# Mutating an antibody Fv against a UPF0235 protein

The starting design was an antibody Fv that sat across two neighbouring patches of UPF0235 protein GXY50_01220, from a Syntrophomonadaceae bacterium.

Target sequence: MAVSVWQDGICLEIKVQPRSSRNKLVGNQQGIWKVKLTAPPVDGEANQALVSFLADIFGVSKQSVKILRGDTSKLKLVGIHGVSPGQAAEVLENLSGKK

Starting design: VH: QVQLQQSGADLVRPGASVKLSCTASGFTIGNVRMHWVKQRPEQGLEWIGRIEPADGEIKYAPKFQDKATLTADTSSNTAYLQLSSLTSEDTAVYYCGRFFVNDSWGQGTTLTVSS VL: DIVMTQSQKLMSTSVGDRVSITCKASQIVDDFLAWYQQKPGQSPKPLIYLASLRHTGVPDRFTGSGSGTDFTLTINNVQSDDLADYFCLQSIQFPQTFGAGTKLELK

The predicted pose of the binder on its target:
Amino acid sequence: MAVSVWQDGICLEIKVQPRSSRNKLVGNQQGIWKVKLTAPPVDGEANQALVSFLADIFGVSKQSVKILRGDTSKLKLVGIHGVSPGQAAEVLENLSGKK
Amino acid sequence: QVQLQQSGADLVRPGASVKLSCTASGFTIGNVRMHWVKQRPEQGLEWIGRIEPADGEIKYAPKFQDKATLTADTSSNTAYLQLSSLTSEDTAVYYCGRFFVNDSWGQGTTLTVSS
Amino acid sequence: DIVMTQSQKLMSTSVGDRVSITCKASQIVDDFLAWYQQKPGQSPKPLIYLASLRHTGVPDRFTGSGSGTDFTLTINNVQSDDLADYFCLQSIQFPQTFGAGTKLELK
Repeated sequence: MAVSVWQDGICLEIKVQPRSSRNKLVGNQQGIWKVKLTAPPVDGEANQALVSFLADIFGVSKQSVKILRGDTSKLKLVGIHGVSPGQAAEVLENLSGKK
Repeated sequence: QVQLQQSGADLVRPGASVKLSCTASGFTIGNVRMHWVKQRPEQGLEWIGRIEPADGEIKYAPKFQDKATLTADTSSNTAYLQLSSLTSEDTAVYYCGRFFVNDSWGQGTTLTVSS
Repeated sequence: DIVMTQSQKLMSTSVGDRVSITCKASQIVDDFLAWYQQKPGQSPKPLIYLASLRHTGVPDRFTGSGSGTDFTLTINNVQSDDLADYFCLQSIQFPQTFGAGTKLELK
């Protein structure tokens, strides 16, 4: 399962690909969600872009999205409050190309 | 359980200002983005803007940028829509809501601007 | 601004029928398309988000489809309770914009 329970929400393993042409959820490989971001691979900017992107695709506040691990790494553990595992799985699978 | 309770109907004069309220129960507005929508029979639904109460970030539709002011008070769990320089075009029902995965709307506030 | 066009303002149907309500965006909105139902005197009720995902409690006879610019809300086995206005909303860019609505009524 690529979506785990965390507190009142979920957590996800995410691999970030910076300097892309657009922000996009690309897919899942071995339980890790791949996210392309336009932001450069500098600390803070990539993290802020990831937080904003995930807040947008789930319709939650940026405050609801926490980088739990991997602040300076392309591979991150991210927590999201206020979304159930079922909701999250449906959203992520829909956006990653299973249409 | 989850509820957005909006302030009651209001009758105001042209040129005045009004502040409409939207109080949340069952969730904390600091964890959401709160949207406002105007509805008139002939003009349909128009998105006014959204506020993220936790950091104060606001997006306005350009049409409403000089008409509407969005604020929020996390301590009272209440979002506000202020409308200024009222004209008859501001007569409408106004909704607050959360959108997307946890979509829910308030009951609406009818604003009448007397001619 | 992205214009959302619902080409049919009024559709007549019978109980038990299958109805398709369309919404067309003037620009690509990917899957960031929602559908709402509204009855007179009530606030909009959310039906579909991300073009095809049903909100909790929405009957499975309501189906959203499409991507990009062309979207359809299909109601199978129409019931009298389904007679309402239906609106689409794009949320890919600001300002977010609604379609003008399609009223579903009995023949």

All structures, and all verdicts on whether binding rose, fell or held, were computed rather than measured. Numbering runs sequentially along each chain. Binder residues are labelled HC (heavy chain) or LC (light chain), and unlabelled residues belong to the target.

The heavy chain mainly covered the stretch from Ala55 to Ser64, where a short loop joins two helical segments. HC Glu52, Asp55 and Glu57 surrounded Lys62, HC Arg33 paired with Asp56, and HC Phe100 rested on Ile57, Phe58 and Gly59. The light chain laid LC Leu50 and Leu53 against the helix bearing Glu90, Val91, Asn94 and Leu95, and formed salt bridges to Arg22 and Lys99. Each trial mutated the working design, meaning the best one so far.

## 1. HC F99E/LC D31E

Scoring placed HC F99E/LC D31E below the working design in predicted binding. LC Asp31 in CDR-L1 had paired with Lys99, whereas the longer glutamate lay against Leu95. HC Glu99 pressed closer to Gly59 than the phenylalanine had, but HC Phe100 lost Phe58 and HC Asn102 lost its bond to Gly82. Placing carboxylates against uncharged surface may have been costly.

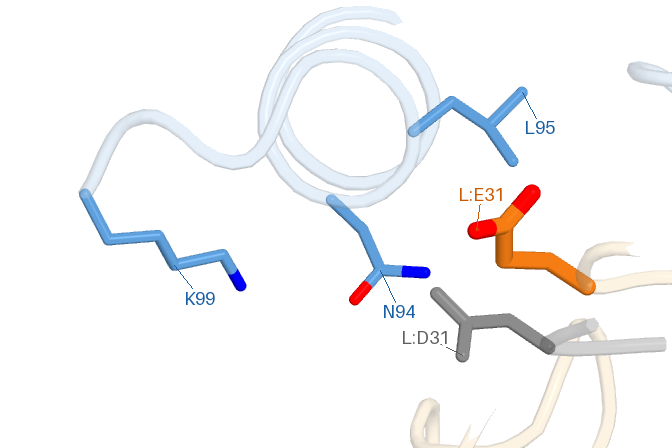
LC D31E near Asn94, Leu95 and Lys99, with the old side chain in gray, the new one in orange and target residues in blue. The close-ups each come from a single predicted structure, whose polar contacts are dashed; the text follows the consensus of the predictions, so the two can differ.

## 2. HC E52K/F100A

The HC E52K/F100A variant showed greatly reduced binding in the model, and no reliable complex emerged. HC Glu52 in CDR-H2 had held both the charge and the backbone of Lys62, which a lysine would tend to repel. Alanine also removed the CDR-H3 ring covering Ile57 to Gly59. Either change could have been responsible.

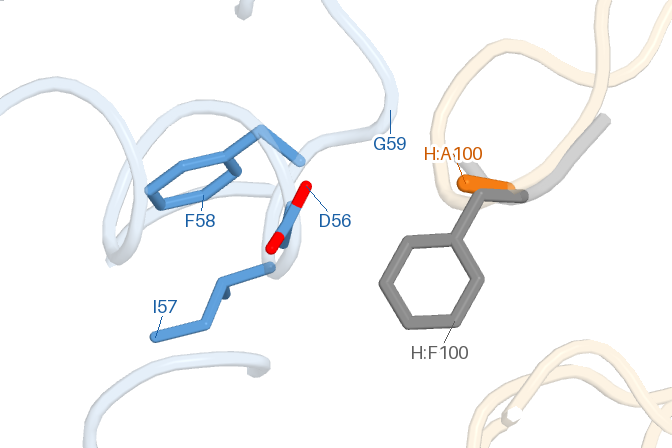
HC F100A beside Asp56, Ile57, Phe58 and Gly59.

## 3. HC F100Y/LC L53Y

Predicted affinity for HC F100Y/LC L53Y was severely compromised. HC Tyr100 kept only Gly59, giving up Ile57 and Phe58. LC Tyr53 in CDR-L2 lost the leucine's contact with Val91, although it and LC Tyr49 gained hydrogen bonds to Glu90. The new polar bonds apparently could not repay the lost hydrophobic packing.

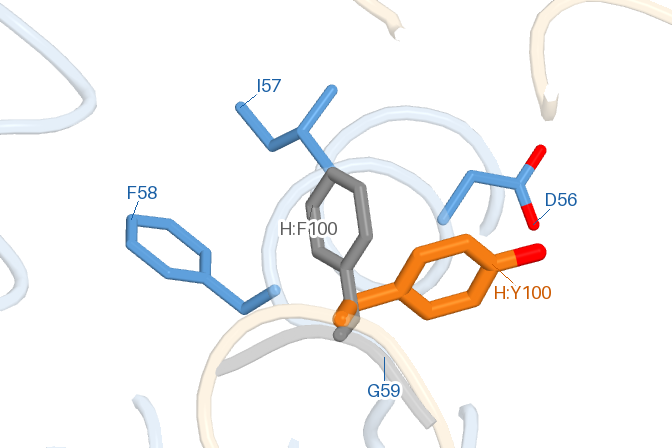
HC F100Y with Asp56, Ile57, Phe58 and Gly59.

## 4. HC V101T/LC F32L

HC V101T/LC F32L seemed, by prediction, to hurt binding badly, leaving the Fv without a dependable placement. HC Val101 had only grazed Phe58, Gln87 and Val91, and LC Phe32 had only brushed Leu95. Such light contacts do not explain the size of the loss, though both residues may have supported the shapes of their loops.

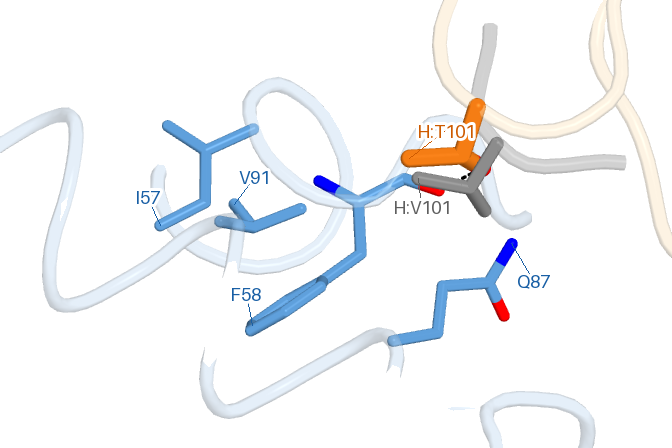
HC V101T among Ile57, Phe58, Gln87 and Val91.

## 5. HC E52T/A54V

HC E52T/A54V scored far below the working design in predicted binding, and its position on the target was uncertain. Threonine lacks the charge and reach with which HC Glu52 had engaged Lys62. Branched valine may also have crowded Gln63, against which the small HC Ala54 had fitted.

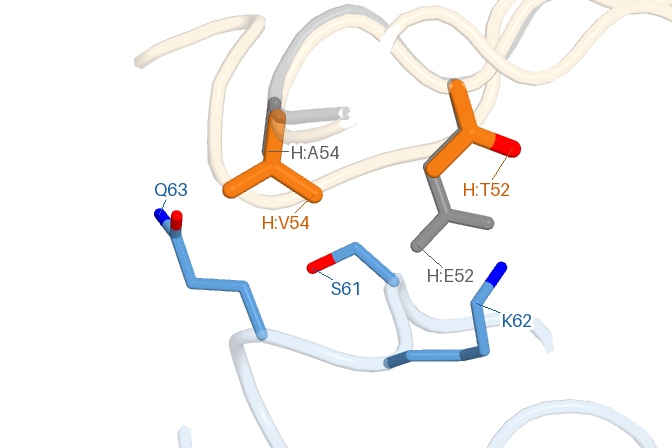
HC E52T/A54V overlaid on the earlier design's pose, beside Ser61, Lys62 and Gln63.

## 6. HC A54N/LC L53Y

The HC A54N/LC L53Y variant showed sharply reduced modelled binding, with no trustworthy arrangement of the partners. Asparagine put a larger, polar group where alanine had met Gln63, and tyrosine again displaced the leucine on Val91. Both variants carrying LC Tyr53 fared badly, but each had a second mutation.

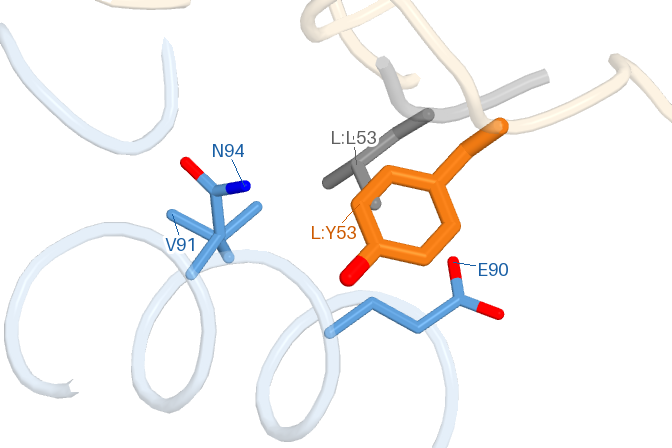
LC L53Y against Glu90, Val91 and Asn94.

## 7. HC E52K/D55G

Expected affinity for HC E52K/D55G fell steeply, and the model could not settle on a complex. Two of the three carboxylates that had paired with Lys62 were gone, one replaced by a positive charge. This probably left CDR-H2 with little attraction for the lysine.

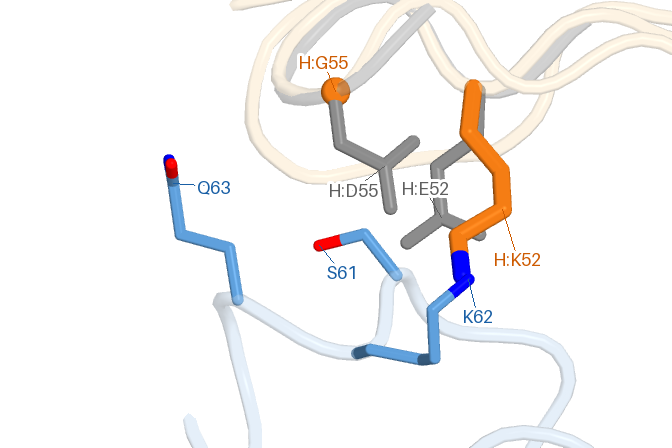
HC E52K/D55G superimposed on the earlier design's pose, with Ser61, Lys62 and Gln63.

## 8. HC E57T/LC F32Y

HC E57T/LC F32Y seemed about binding-neutral in the prediction and was not kept. HC Thr57 gave up the salt bridge and only skimmed Lys62, while LC Tyr32 added a faint contact with Ile57 to that with Leu95. The third carboxylate therefore looked dispensable, unless the tyrosine masked its loss.

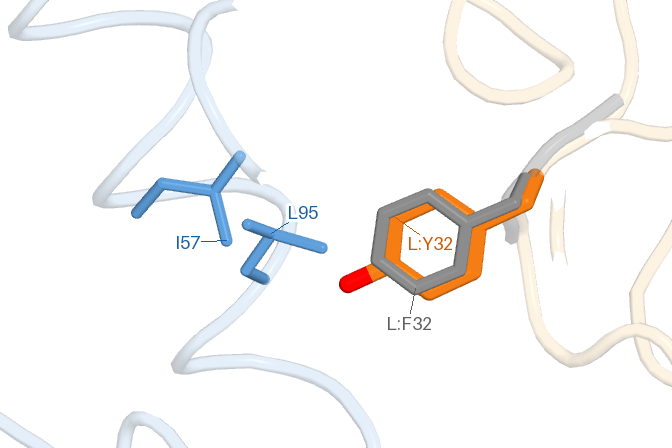
LC F32Y near Ile57 and Leu95.

## 9. HC N102F/LC L50M

Scoring put HC N102F/LC L50M far beneath the working design in predicted binding, without a credible docked structure. HC Asn102 in CDR-H3 had hydrogen-bonded to Gln87 and the Gly82 backbone, which a phenyl ring cannot do. Methionine remained hydrophobic, but may have fitted Val91 and Leu95 less snugly than LC Leu50 had.

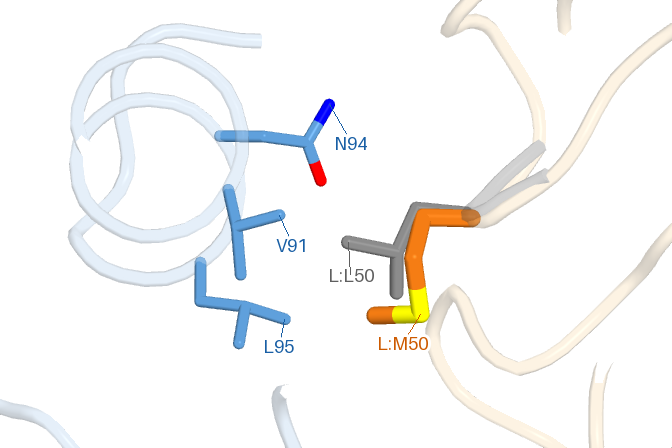
LC L50M laid onto the earlier design's pose, beside Val91, Asn94 and Leu95.

## 10. HC D55Y/LC L53A

The HC D55Y/LC L53A variant showed much weaker computed binding, and its orientation was unresolved. Tyrosine removed one salt bridge to Lys62, while alanine cut away most of the side chain covering Glu90, Val91 and Asn94. Both patches were probably weakened at once.

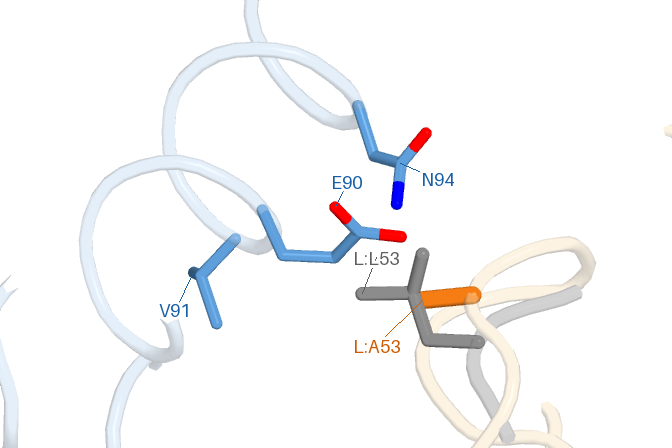
LC L53A facing Glu90, Val91 and Asn94.

## 11. HC N31S/I58T

Predicted affinity for HC N31S/I58T was reduced. Serine in CDR-H1 preserved the backbone-mediated bonds with Ser61 and Ser64, but lost the asparagine's hydrogen bond to Gln63. HC position 58 had no lasting target contact as either residue. The missing bond may have mattered, as may an indirect effect of threonine on CDR-H2.

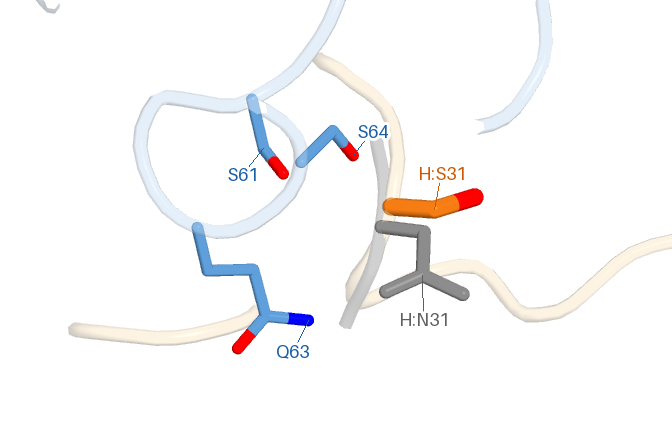
HC N31S beside Ser61, Gln63 and Ser64.

## 12. HC E52W/N102T

HC E52W/N102T seemed very damaging to predicted binding, and no convincing complex formed. Tryptophan put a bulky, neutral ring in place of the glutamate holding Lys62. Threonine, though polar, may have been too short to reproduce the asparagine's bonds to Gly82 and Gln87.

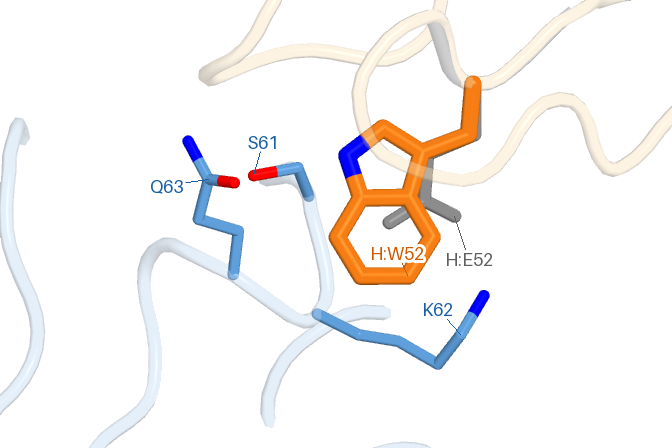
HC E52W overlaid on the earlier design's pose, with Ser61, Lys62 and Gln63.

## 13. HC G30L/LC F32Y

Scoring placed HC G30L/LC F32Y above the working design in predicted binding, and both mutations were carried forward. The backbone-mediated bond at HC position 30 moved from Gln63 to Ser61, while LC Tyr32 brushed Ile57 instead of Leu95. HC Asn31 lost its Gln63 bond, so that bond was evidently not essential. The contacts do not clearly explain the gain, though replacing a flexible glycine may have steadied CDR-H1.

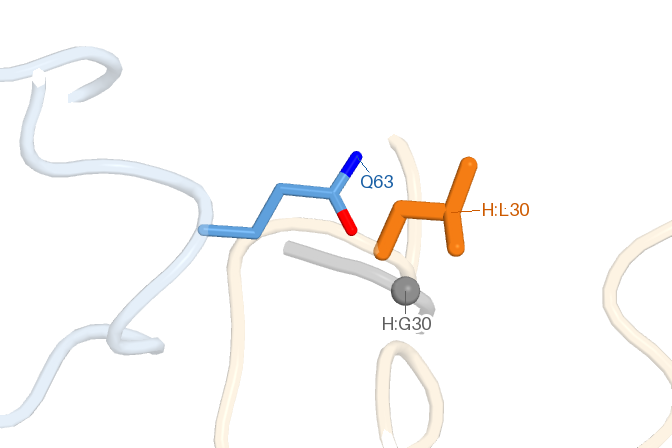
HC G30L near Gln63.

## 14. HC L30T/N31D

The HC L30T/N31D variant showed essentially unchanged modelled binding, so the working design stayed. HC Thr30 kept the bond to Ser61, and HC Asp31 kept those to Ser61 and Ser64. Elsewhere, HC Arg33 lost Val60, HC Val101 traded its Gln87 bond for packing, and LC Tyr32 gained Leu95. Because the bonds at HC 30 and 31 involved backbone, different side chains could plausibly support them.

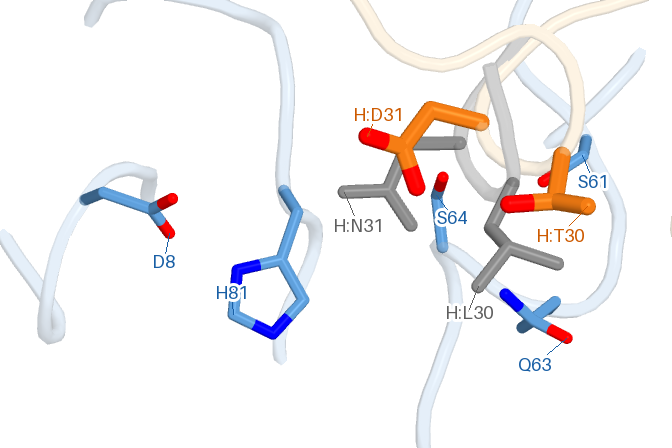
HC L30T/N31D with Ser61, Gln63, Ser64 and nearby Asp8 and His81.

## 15. HC N31G/F100T

Expected affinity for HC N31G/F100T improved, making this the working design. HC Gly31 retained the bonds to Ser61 and Ser64 with no side chain at all. HC Thr100 touched only Phe58, where the phenylalanine had by then covered Phe58 and Gly59. HC Val101 swapped its Gln87 bond for packing, and HC Arg33 left Val60. The contacts offer no clear reason for the gain, although glycine may have eased the close backbone approach.

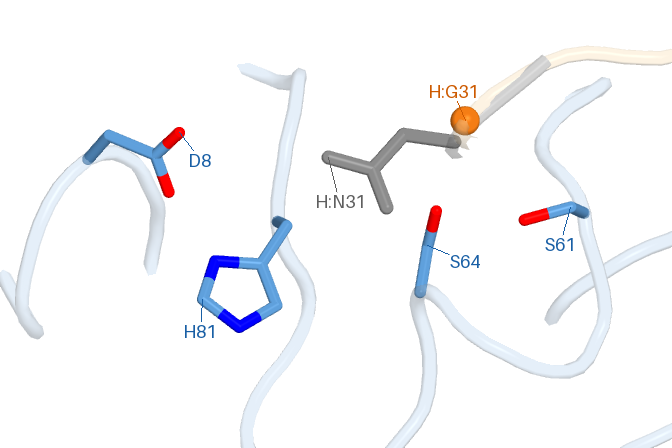
HC N31G with Ser61, Ser64 and nearby Asp8 and His81.

## 16. HC R33Q/N102F

HC R33Q/N102F seemed to hurt predicted binding heavily, and the Fv could not be placed with confidence. HC Arg33 in CDR-H1 had leaned on Ala55 and paired with Asp56, despite lying near the like-charged Lys62. Glutamine would remove that repulsion, but also the salt bridge. Phenylalanine again eliminated the polar side chain facing Gly82 and Gln87, so the blame could not be divided.

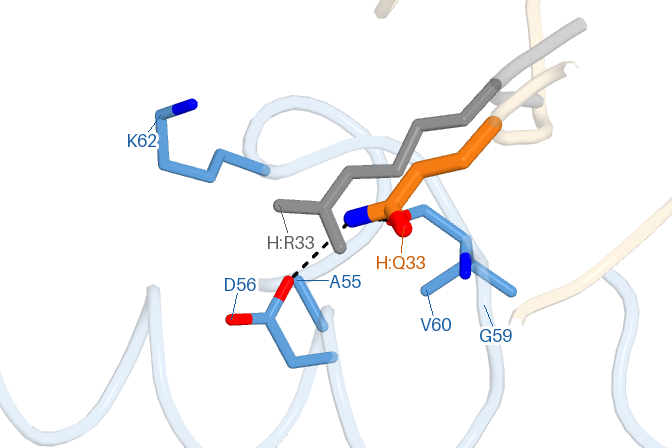
HC R33Q among Ala55, Asp56, Gly59, Val60 and Lys62.

## 17. HC T100M/LC D31Q

HC T100M/LC D31Q scored above the working design in predicted binding, and both mutations were kept. Long, flexible methionine spread over Ile57, Phe58 and Gly59, where threonine had reached only Phe58. LC Asp31 had by then merely grazed Leu95, whereas glutamine lay against it and bonded to the Asn94 backbone. A neutral amide can donate such a bond, which the glutamate of trial 1 could not. HC Val101 regained its Gln87 bond and LC Tyr32 settled on Leu95, though LC Tyr49 lost Val91. Either mutation could have driven the gain.

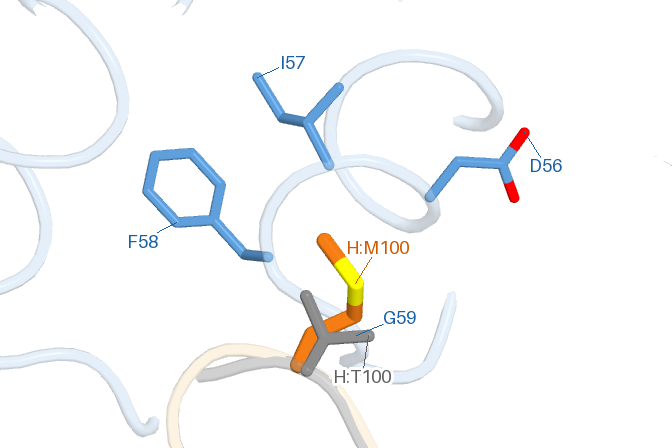
HC T100M against Asp56, Ile57, Phe58 and Gly59.

## The final design

The best design overall carried HC G30L/N31G/F100M and LC D31Q/F32Y. Its predicted binding was far better than that of the start, and its interface was modelled with confidence.

Final design: VH: QVQLQQSGADLVRPGASVKLSCTASGFTILGVRMHWVKQRPEQGLEWIGRIEPADGEIKYAPKFQDKATLTADTSSNTAYLQLSSLTSEDTAVYYCGRFMVNDSWGQGTTLTVSS VL: DIVMTQSQKLMSTSVGDRVSITCKASQIVDQYLAWYQQKPGQSPKPLIYLASLRHTGVPDRFTGSGSGTDFTLTINNVQSDDLADYFCLQSIQFPQTFGAGTKLELK

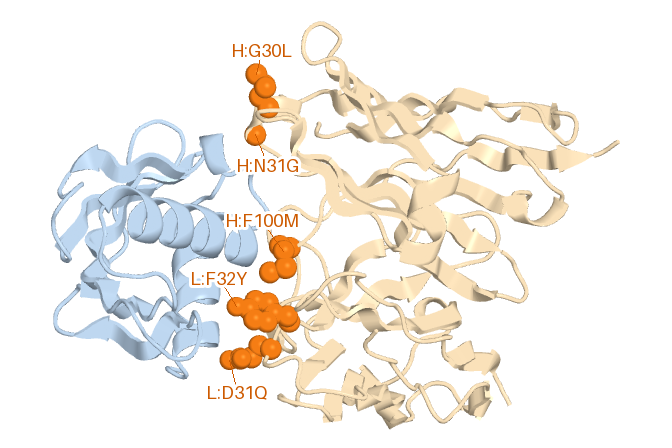
The whole final complex, with the target in pale blue, the binder in pale orange and the side chains that differ from the start as orange spheres.

## What this target wants from a binder

Since mutations always came in pairs, each preference is an inference. Around Lys62, the predictions favor carboxylates at HC 52 and 55, with HC 57 more forgiving, alongside an arginine at HC 33 for Asp56 and a small alanine at HC 54 against Gln63. The Ser61 and Ser64 region appears to need well-placed backbone at HC 30 and 31, which leucine followed by glycine supplied.

Over Ile57 to Gly59, the predictions favor a flexible hydrophobic side chain such as methionine at HC 100, followed by valine at HC 101 and an asparagine at HC 102 for Gly82 and Gln87. Along the Glu90 to Leu95 helix, they favor leucines at LC 50 and 53, a neutral hydrogen-bond donor at LC 31 and an aromatic ring at LC 32. The untested LC Asp30 and Ser52 held Arg22 and Asn94 in both the starting and final models.

The changes to avoid are those that accompanied large predicted losses: removing the charge at HC 33, 52 or 55, enlarging HC 54, putting alanine or tyrosine at HC 100, and replacing HC Val101, HC Asn102, the LC 32 ring or either CDR-L2 leucine.